Q: The target is a bacterial TfoX N-terminal domain-containing protein.

Target sequence: MFGGVGLYRGDLFFAIVARDVLYLKVDDETRGSFERIGSRPFRPYPDRPGSMQYYDVPLAVLEDADDLLRRARGAVAAAQRGGEKKSTRRRR

Starting nanobody, numbered sequentially along the chain: QVQLQESGGGLVQPGGSLRLSCAASGDTFRIVIMGWYRQSPGKQRELVATIIGGAFIDHVYSVKGRFTISRENAKNAWYLQMNSLKPEDTGVYYCHAFLSTGRSSWGQGTQVTVSS

Folding the sequences together gives this model.
């Protein structure tokens, strides 16, 4: 299993760091801005179907602190919106 | 290239305090995320506290209110202030830097032991 780490703001799961890649939570409001820069969703288990709505952060964003902070705040907002609509489910 | 060196670990009584330091050298301007992790015997390494972009701070829930991550702007140093320590906080504490190049760097670790 990968030694990935979840990042939280309070109870809001908004980011993943796995295998030297940062992924940020997206939703319908923010996904397009990640897709436009070529970001792809996190796949926690390559040998299983499915992915999570956490998109990788490319070097260009990592090198731009203001953009990184803006996108990190957007990830928290996306997690907030998702939590307001449904209860968090425990993953197996 | 970034090198990290932790310090400040040691033996402390329950309820006590410690301040861990992480001194960074090399291309420190490339550091975009700094985190403190800990590893207890028989467990996986877990995130304790993180700072993103120098300003966006978060903590693992179990240490919220007791541990504070901070950065000293005039130095290339990050700190973990640990208050109200409990035996379950015992472990090896590592600082970790995620760089703008997409690479990571780990410190060597510093032992924290909370015991009467």
């Amino acid at each position: 299993m990968f030694g990935g780490v979840g990042l939280y703001r309070g109870d809001l799961f908004f980011a993943i760091v796995a295998r030297d890649v940062l992924y940020l939570k997206v939703d319908d409001e923010t996904r397009g801005s990640f897709e436009r820069i070529g970001s792809r969703p996190f796949r926690p288990y390559p040998d299983r179907p499915g992915s999570m709505q956490y998109y990788d952060v490319p070097l260009a964003v990592l090198e731009d602190a203001d953009d990184l902070l803006r996108r990190a705040r957007g990830a928290v907002a996306a997690a907030q919106r998702g939590g307001e609509k449904k209860s968090t489910r425990r993953r197996r | 290239q970034v090198q990290l060196q932790e310090s400040g670990g040691g033996l402390v009584q329950p309820g006590g305090s410690l301040r861990l330091s992480c001194a960074a050298s090399g291309d420190t301007f490339r550091i975009v995320i700094m985190g403190w992790y800990r590893q207890s015997p028989g467990k996986q390494r877990e995130l304790v506290a993180t700072i993103i972009g120098g300003a966006f701070i978060d903590h693992v829930y179990s240490v919220k209110g007791r541990f504070t991550i901070s950065r000293e702007n005039a130095k290339n140093a990050w700190y973990l202030q640990m208050n109200s320590l409990k035996p379950e906080d015992t472990g090896v504490y590592y600082c970790h830097a995620f760089l703008s190049t997409g690479r990571s760097s780990w410190g060597q670790g510093t032992q924290v032991t909370v015991s009467s």

A: All structures and outcomes here are computed predictions, untested by experiment.

Q: What does Ser104Thr in the binder's CDR3 do?

A: Predicted binding is about the same, so the starting design remains the reference. Serine hydrogen-bonds to target Asp20, whereas threonine rests against it, an apparently even trade.

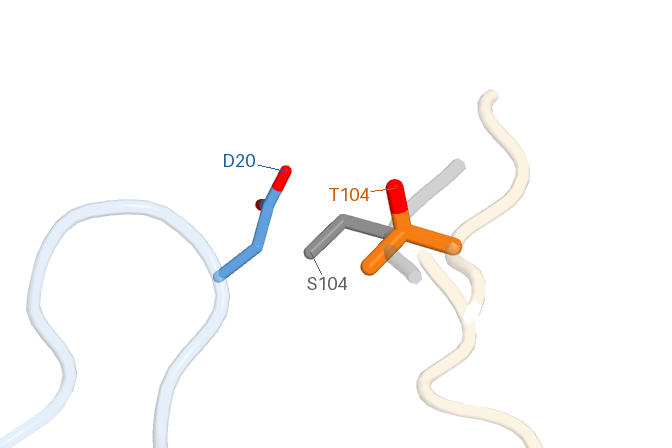
Ser104Thr beside target Asp20, with the old side chain gray, the new one orange and the target blue. Only one of the repeated predictions is pictured each time, with dashes for its possible hydrogen bonds; the text follows the consensus of the predictions, so the two can differ.

Q: What about Asp58Asn in CDR2?

A: Predicted binding is stronger, and this becomes the reference. Aspartate touches target Tyr8 and hydrogen-bonds to the Arg9 backbone; asparagine hydrogen-bonds to Arg9 and lies against both it and Phe14. The backbones of binder Ile57 and His59 also gain hydrogen bonds to target Arg9 and Gly10, respectively, though binder Val32 loses target Leu62. The neutral amide may help this stretch settle against the target.

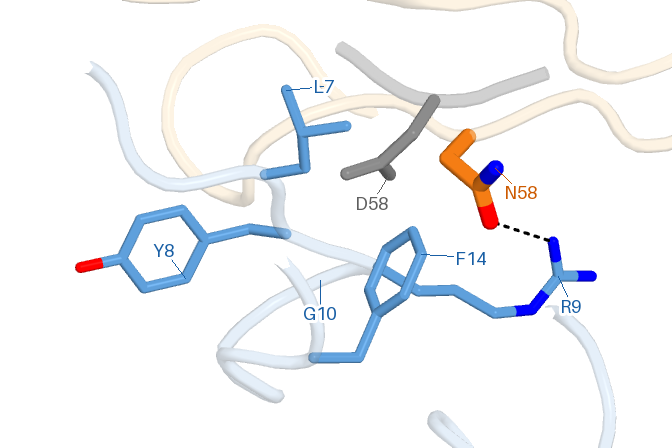
Asp58Asn with target Leu7, Tyr8, Arg9, Gly10 and Phe14.

Q: And Ile52Trp, also in CDR2?

A: It makes predicted binding much stronger and is carried forward. Isoleucine touches target Phe14, Leu68 and Ala72. Tryptophan keeps these and reaches Ala15, Leu22 and Leu24, suggesting that its broad ring fills a hydrophobic pocket between the target's strands and helix.

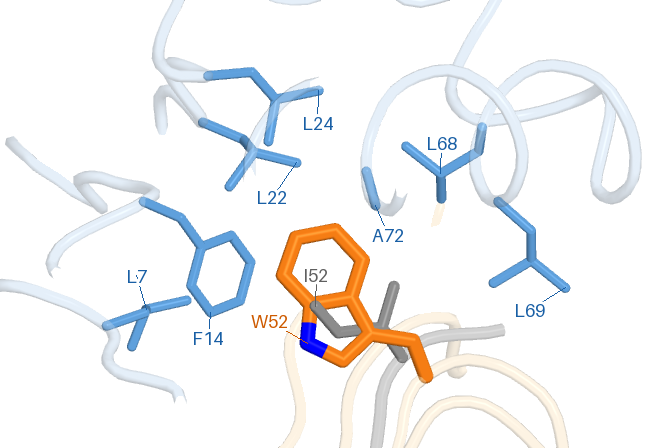
Ile52Trp among target Phe14, Leu22, Leu24, Leu68 and Ala72.

Q: How does Phe56Val/Asn58Glu/Gly102Ala fare, across CDR2 and CDR3?

A: Predicted binding is much weaker, so the reference stands. There, Phe56 covers target Phe14, Ala72, Arg73 and Val76, Asn58 bonds to target Arg9, and Gly102 only grazes the surface. The new design has no reliable placement. A smaller side chain at 56 or a charge at 58 could be responsible, but the effects cannot be separated.

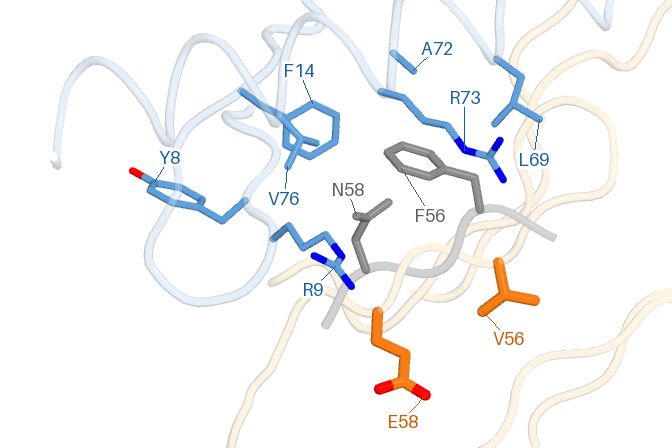
Phe56Val/Asn58Glu with target Arg9, Phe14, Ala72, Arg73 and Val76.

Q: What happens with Asn58Trp alone?

A: Much weaker predicted binding rules it out. Asparagine fits against target Arg9 and Phe14, but with tryptophan the binder cannot be placed with confidence. The ring may be too bulky, and it cannot reproduce the amide's hydrogen bonding.

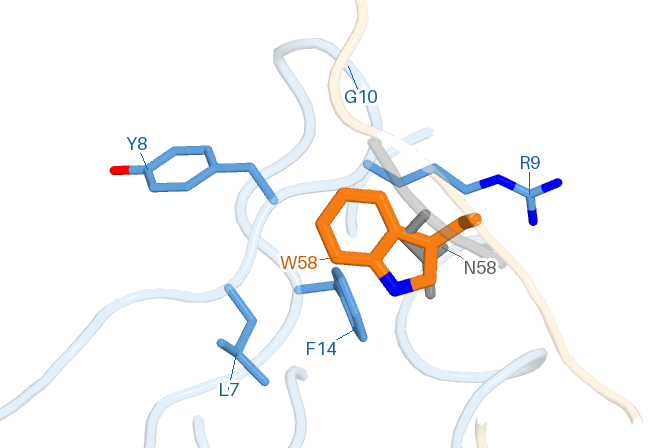
Asn58Trp with target Leu7, Tyr8, Arg9, Gly10 and Phe14.

Q: And Asn58Arg/Phe98Lys/Ser104His?

A: This design is predicted to bind much more weakly and is dropped. Its position on the target is uncertain. Besides removing the Asn58 amide, it puts a charge where CDR3's Phe98 meets target Val17, Asp20, Leu22 and Leu62, a mostly hydrophobic patch. Either could matter more than changing Ser104, which only brushes target Asp20, but none is isolated.

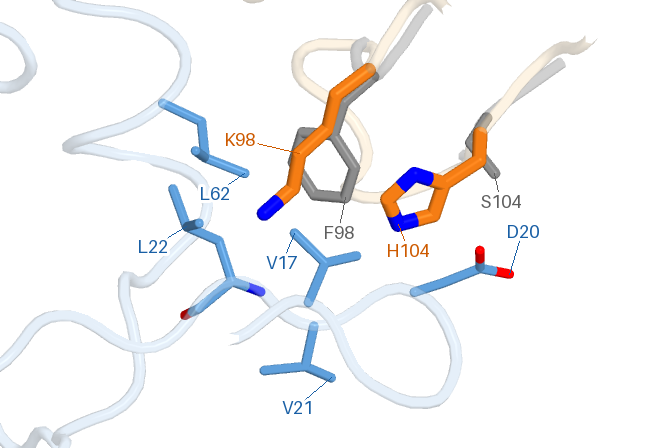
Phe98Lys/Ser104His laid onto the earlier pose, with target Val17, Asp20, Val21, Leu22 and Leu62.

Q: What does Leu99Phe in CDR3 do?

A: Predicted binding is weaker, so leucine stays. Both side chains make only glancing contact with target Leu62, but neighboring binder Ser100 loses target Leu62 and Glu63. The effect may be indirect, through the loop's shape.

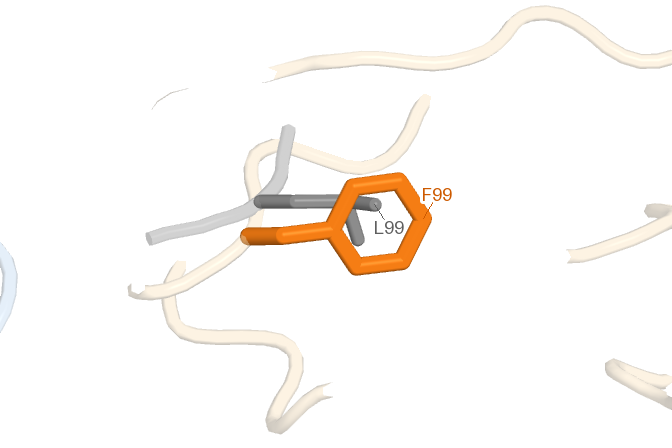
Leu99Phe, with no target residue near enough to draw.

Q: What about Trp52Val/Phe56Arg/Asn58Lys, all in CDR2?

A: The prediction is weaker binding, leaving the reference unchanged. The binder sits differently: Val52 touches target Asp20 instead of the pocket, Arg56 has no lasting contact, and Lys58 skims target Asp20 instead of bonding to Arg9. Losing the aromatic rings and amide together probably removes the support for the earlier arrangement.

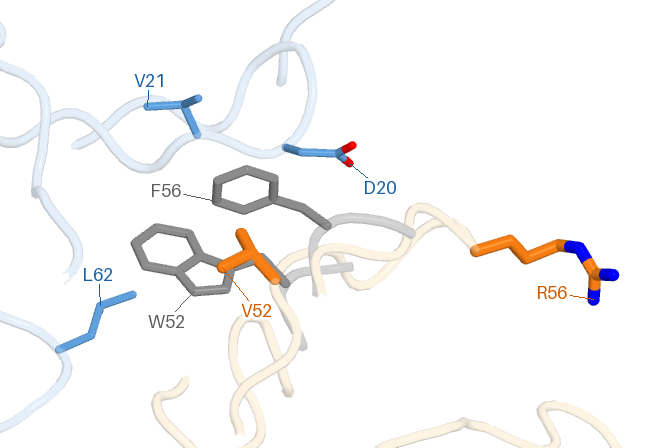
Trp52Val/Phe56Arg with the old binder laid onto the new pose, beside target Asp20, Val21 and Leu62.

Q: How does Arg103Glu in CDR3 fare?

A: Predicted binding is much weaker, and arginine is kept. No dependable pose emerges, although arginine hardly touches target Asp20. That contact explains little, but glutamate might be repelled by the nearby aspartate.

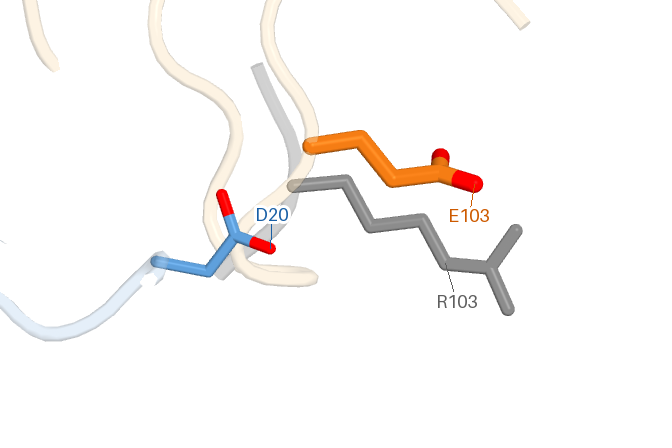
Arg103Glu beside target Asp20.

Q: And Leu99Ser?

A: It weakens predicted binding and is not kept. Serine, like leucine, scarcely reaches target Leu62. Binder Trp52 gains contact with target Leu7, and the binder's Ser104 backbone bonds to target Asp20, so the contacts do not explain the decline.

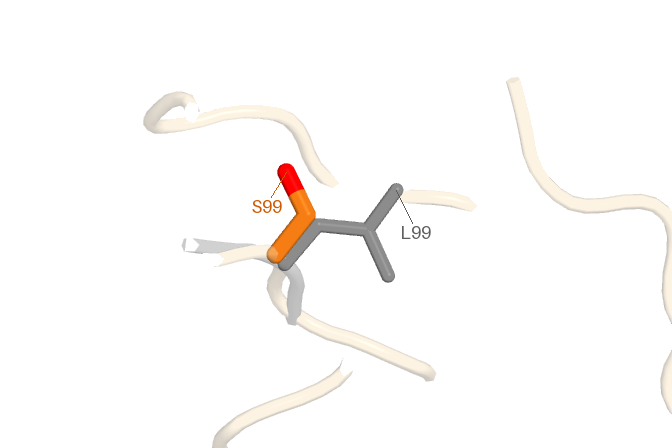
Leu99Ser, with no target residue close enough to show.

Q: What does Phe56Tyr do?

A: Binding is predicted to be much weaker, so the reference holds. Tyrosine retains target Ala72 and Arg73 but loses Phe14 and Val76, while binder Ser100 loses target Leu62. The added hydroxyl may fit this largely nonpolar surface poorly and displace the ring.

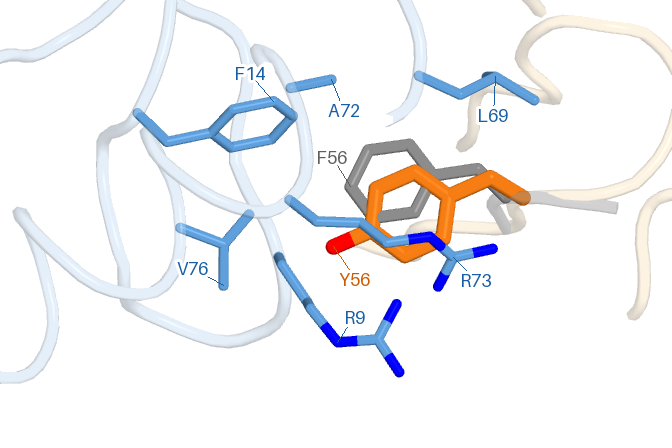
Phe56Tyr with target Phe14, Ala72, Arg73 and Val76.

Q: What about Asn58Asp, restoring the starting residue?

A: Predicted binding is much weaker, and asparagine stays. Aspartate now has no stable contact in place of those with target Arg9 and Phe14. Binder His59 and Tyr61 lose their backbone hydrogen bonds to target Gly10, and binder Leu47 loses target Tyr8. Since the side chains are similar in size, the amide's chemistry seems to be what matters.

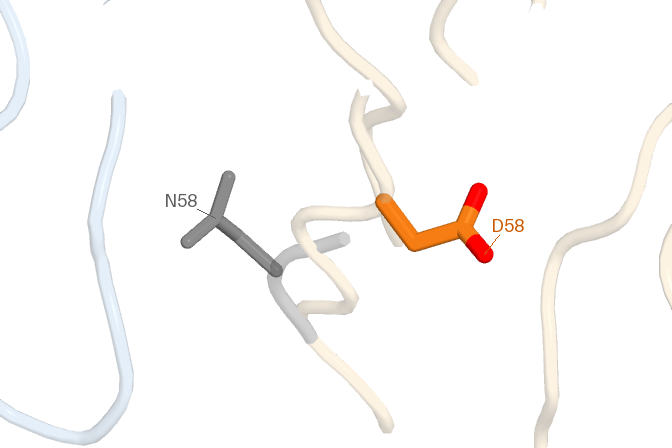
Asn58Asp with the old binder laid onto the new pose and no target residue near enough to draw.

Q: How does Phe98Tyr fare?

A: Stronger predicted binding makes this the reference. The ring keeps target Val17, Asp20, Leu22 and Leu62, and tyrosine adds hydrogen bonds to the Asp20 and Leu22 backbone. Here a hydroxyl finds partners, which apparently outweighs binder Leu47 and Ser100 losing target Tyr8 and Leu62, respectively.

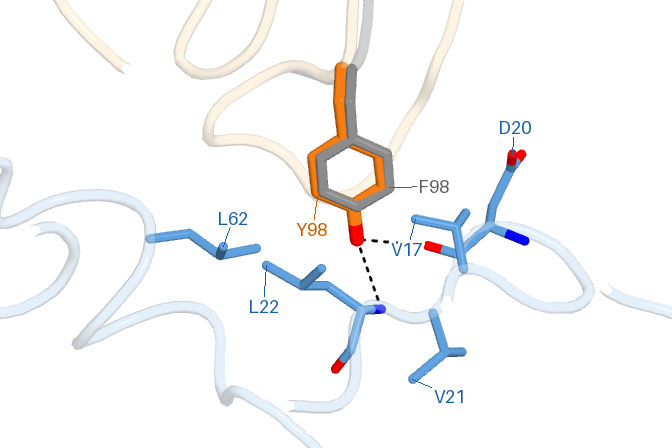
Phe98Tyr with target Val17, Asp20, Val21, Leu22 and Leu62.

Q: And Trp52Ile, back to the starting residue?

A: Predicted binding becomes much weaker, so tryptophan remains. Isoleucine holds target Phe14, Leu68 and Ala72 but misses Leu22 and Leu24. A new contact between binder Ala55 and target Leu69 does not compensate, supporting the idea that the pocket needs filling.

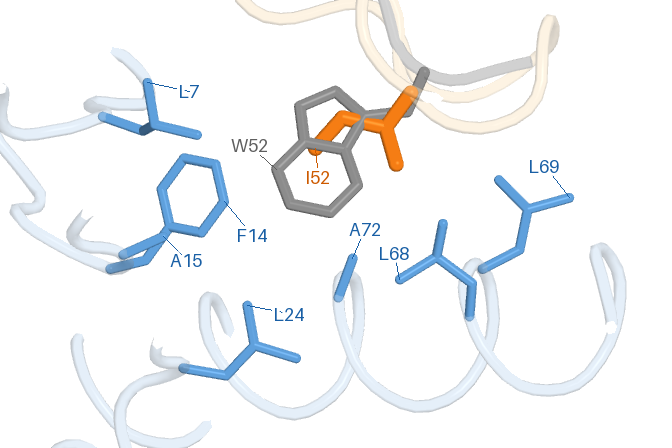
Trp52Ile with target Phe14, Ala15, Leu24, Leu68 and Ala72.

Q: What happens with Phe56Met/Ile57Thr/Gly102Arg?

A: Predicted binding is stronger, and all three mutations enter the reference. Met56 keeps target Phe14, Ala72 and Arg73 but not Val76. The Thr57 backbone bonds to target Arg9, which Ile57 only grazes in the preceding reference. Arg102 replaces glycine's faint contacts by leaning on target Leu59 and bonding to the target's Val57 backbone. Binder Ser100 regains target Leu62, while binder Ser104 loses a hydrogen bond to target Asp20. Arginine's reach may help, but no single mutation can take the credit.

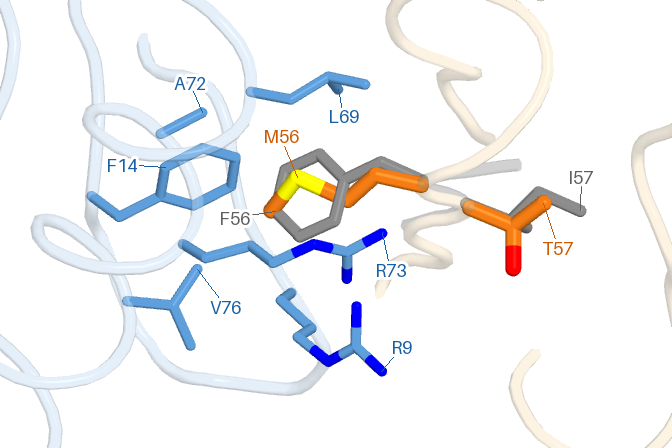
Phe56Met/Ile57Thr with target Arg9, Phe14, Ala72, Arg73 and Val76.

Q: What does Thr101Ser in CDR3 do?

A: Predicted binding is essentially unchanged, and the reference keeps threonine. Both residues merely brush target Leu59, so the methyl group seems to matter little.

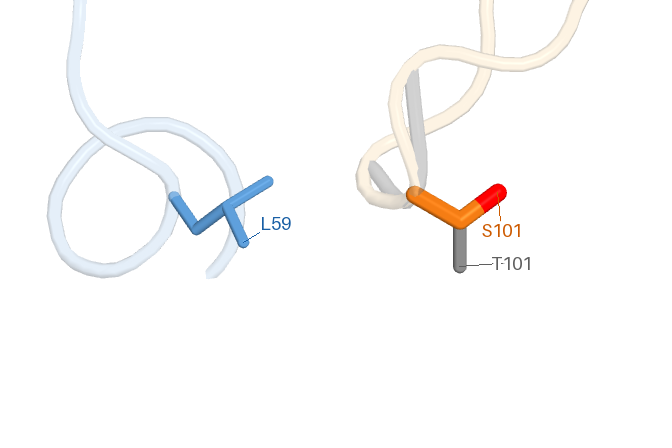
Thr101Ser beside target Leu59.

Q: Which design is best overall?

A: The one carrying Ile52Trp/Phe56Met/Ile57Thr/Asp58Asn/Phe98Tyr/Gly102Arg. Its predicted binding is much stronger than the starting design's, and its interface is modelled with confidence.

Final sequence: QVQLQESGGGLVQPGGSLRLSCAASGDTFRIVIMGWYRQSPGKQRELVATIWGGAMTNHVYSVKGRFTISRENAKNAWYLQMNSLKPEDTGVYYCHAYLSTRRSSWGQGTQVTVSS

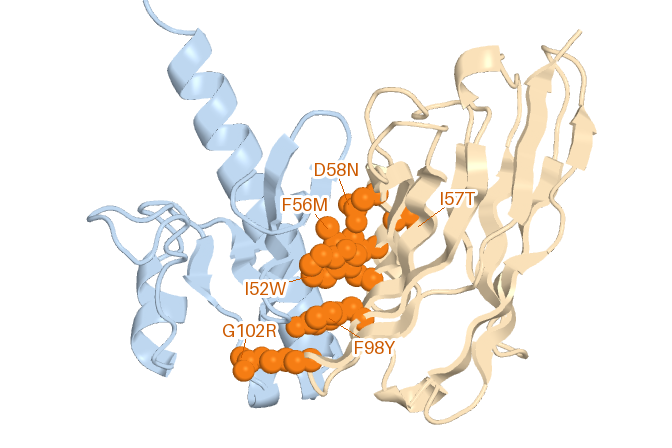
The final complex, with the target pale blue, the binder pale orange and the mutated side chains as orange spheres.

Q: What does this target want from a binder?

A: The predictions favor a large aromatic at binder position 52, with tryptophan reaching target Leu22 and Leu24. At 58 they favor asparagine's small, neutral amide against target Arg9, alongside backbone bonds to target Gly10. At 98 they favor tyrosine, which covers a hydrophobic patch while bonding to the target's backbone. Nonpolar Met56, Thr57 and long, positively charged Arg102 are favored as a set.

They disfavor a smaller side chain at binder position 52, charge or bulk at 58, and tyrosine at 56. Conservative swaps at 101 and 104 make little difference, but sparse contact does not mean a position is free to change: the predictions favor keeping binder Leu99, and keeping Arg103 rather than placing glutamate near target Asp20.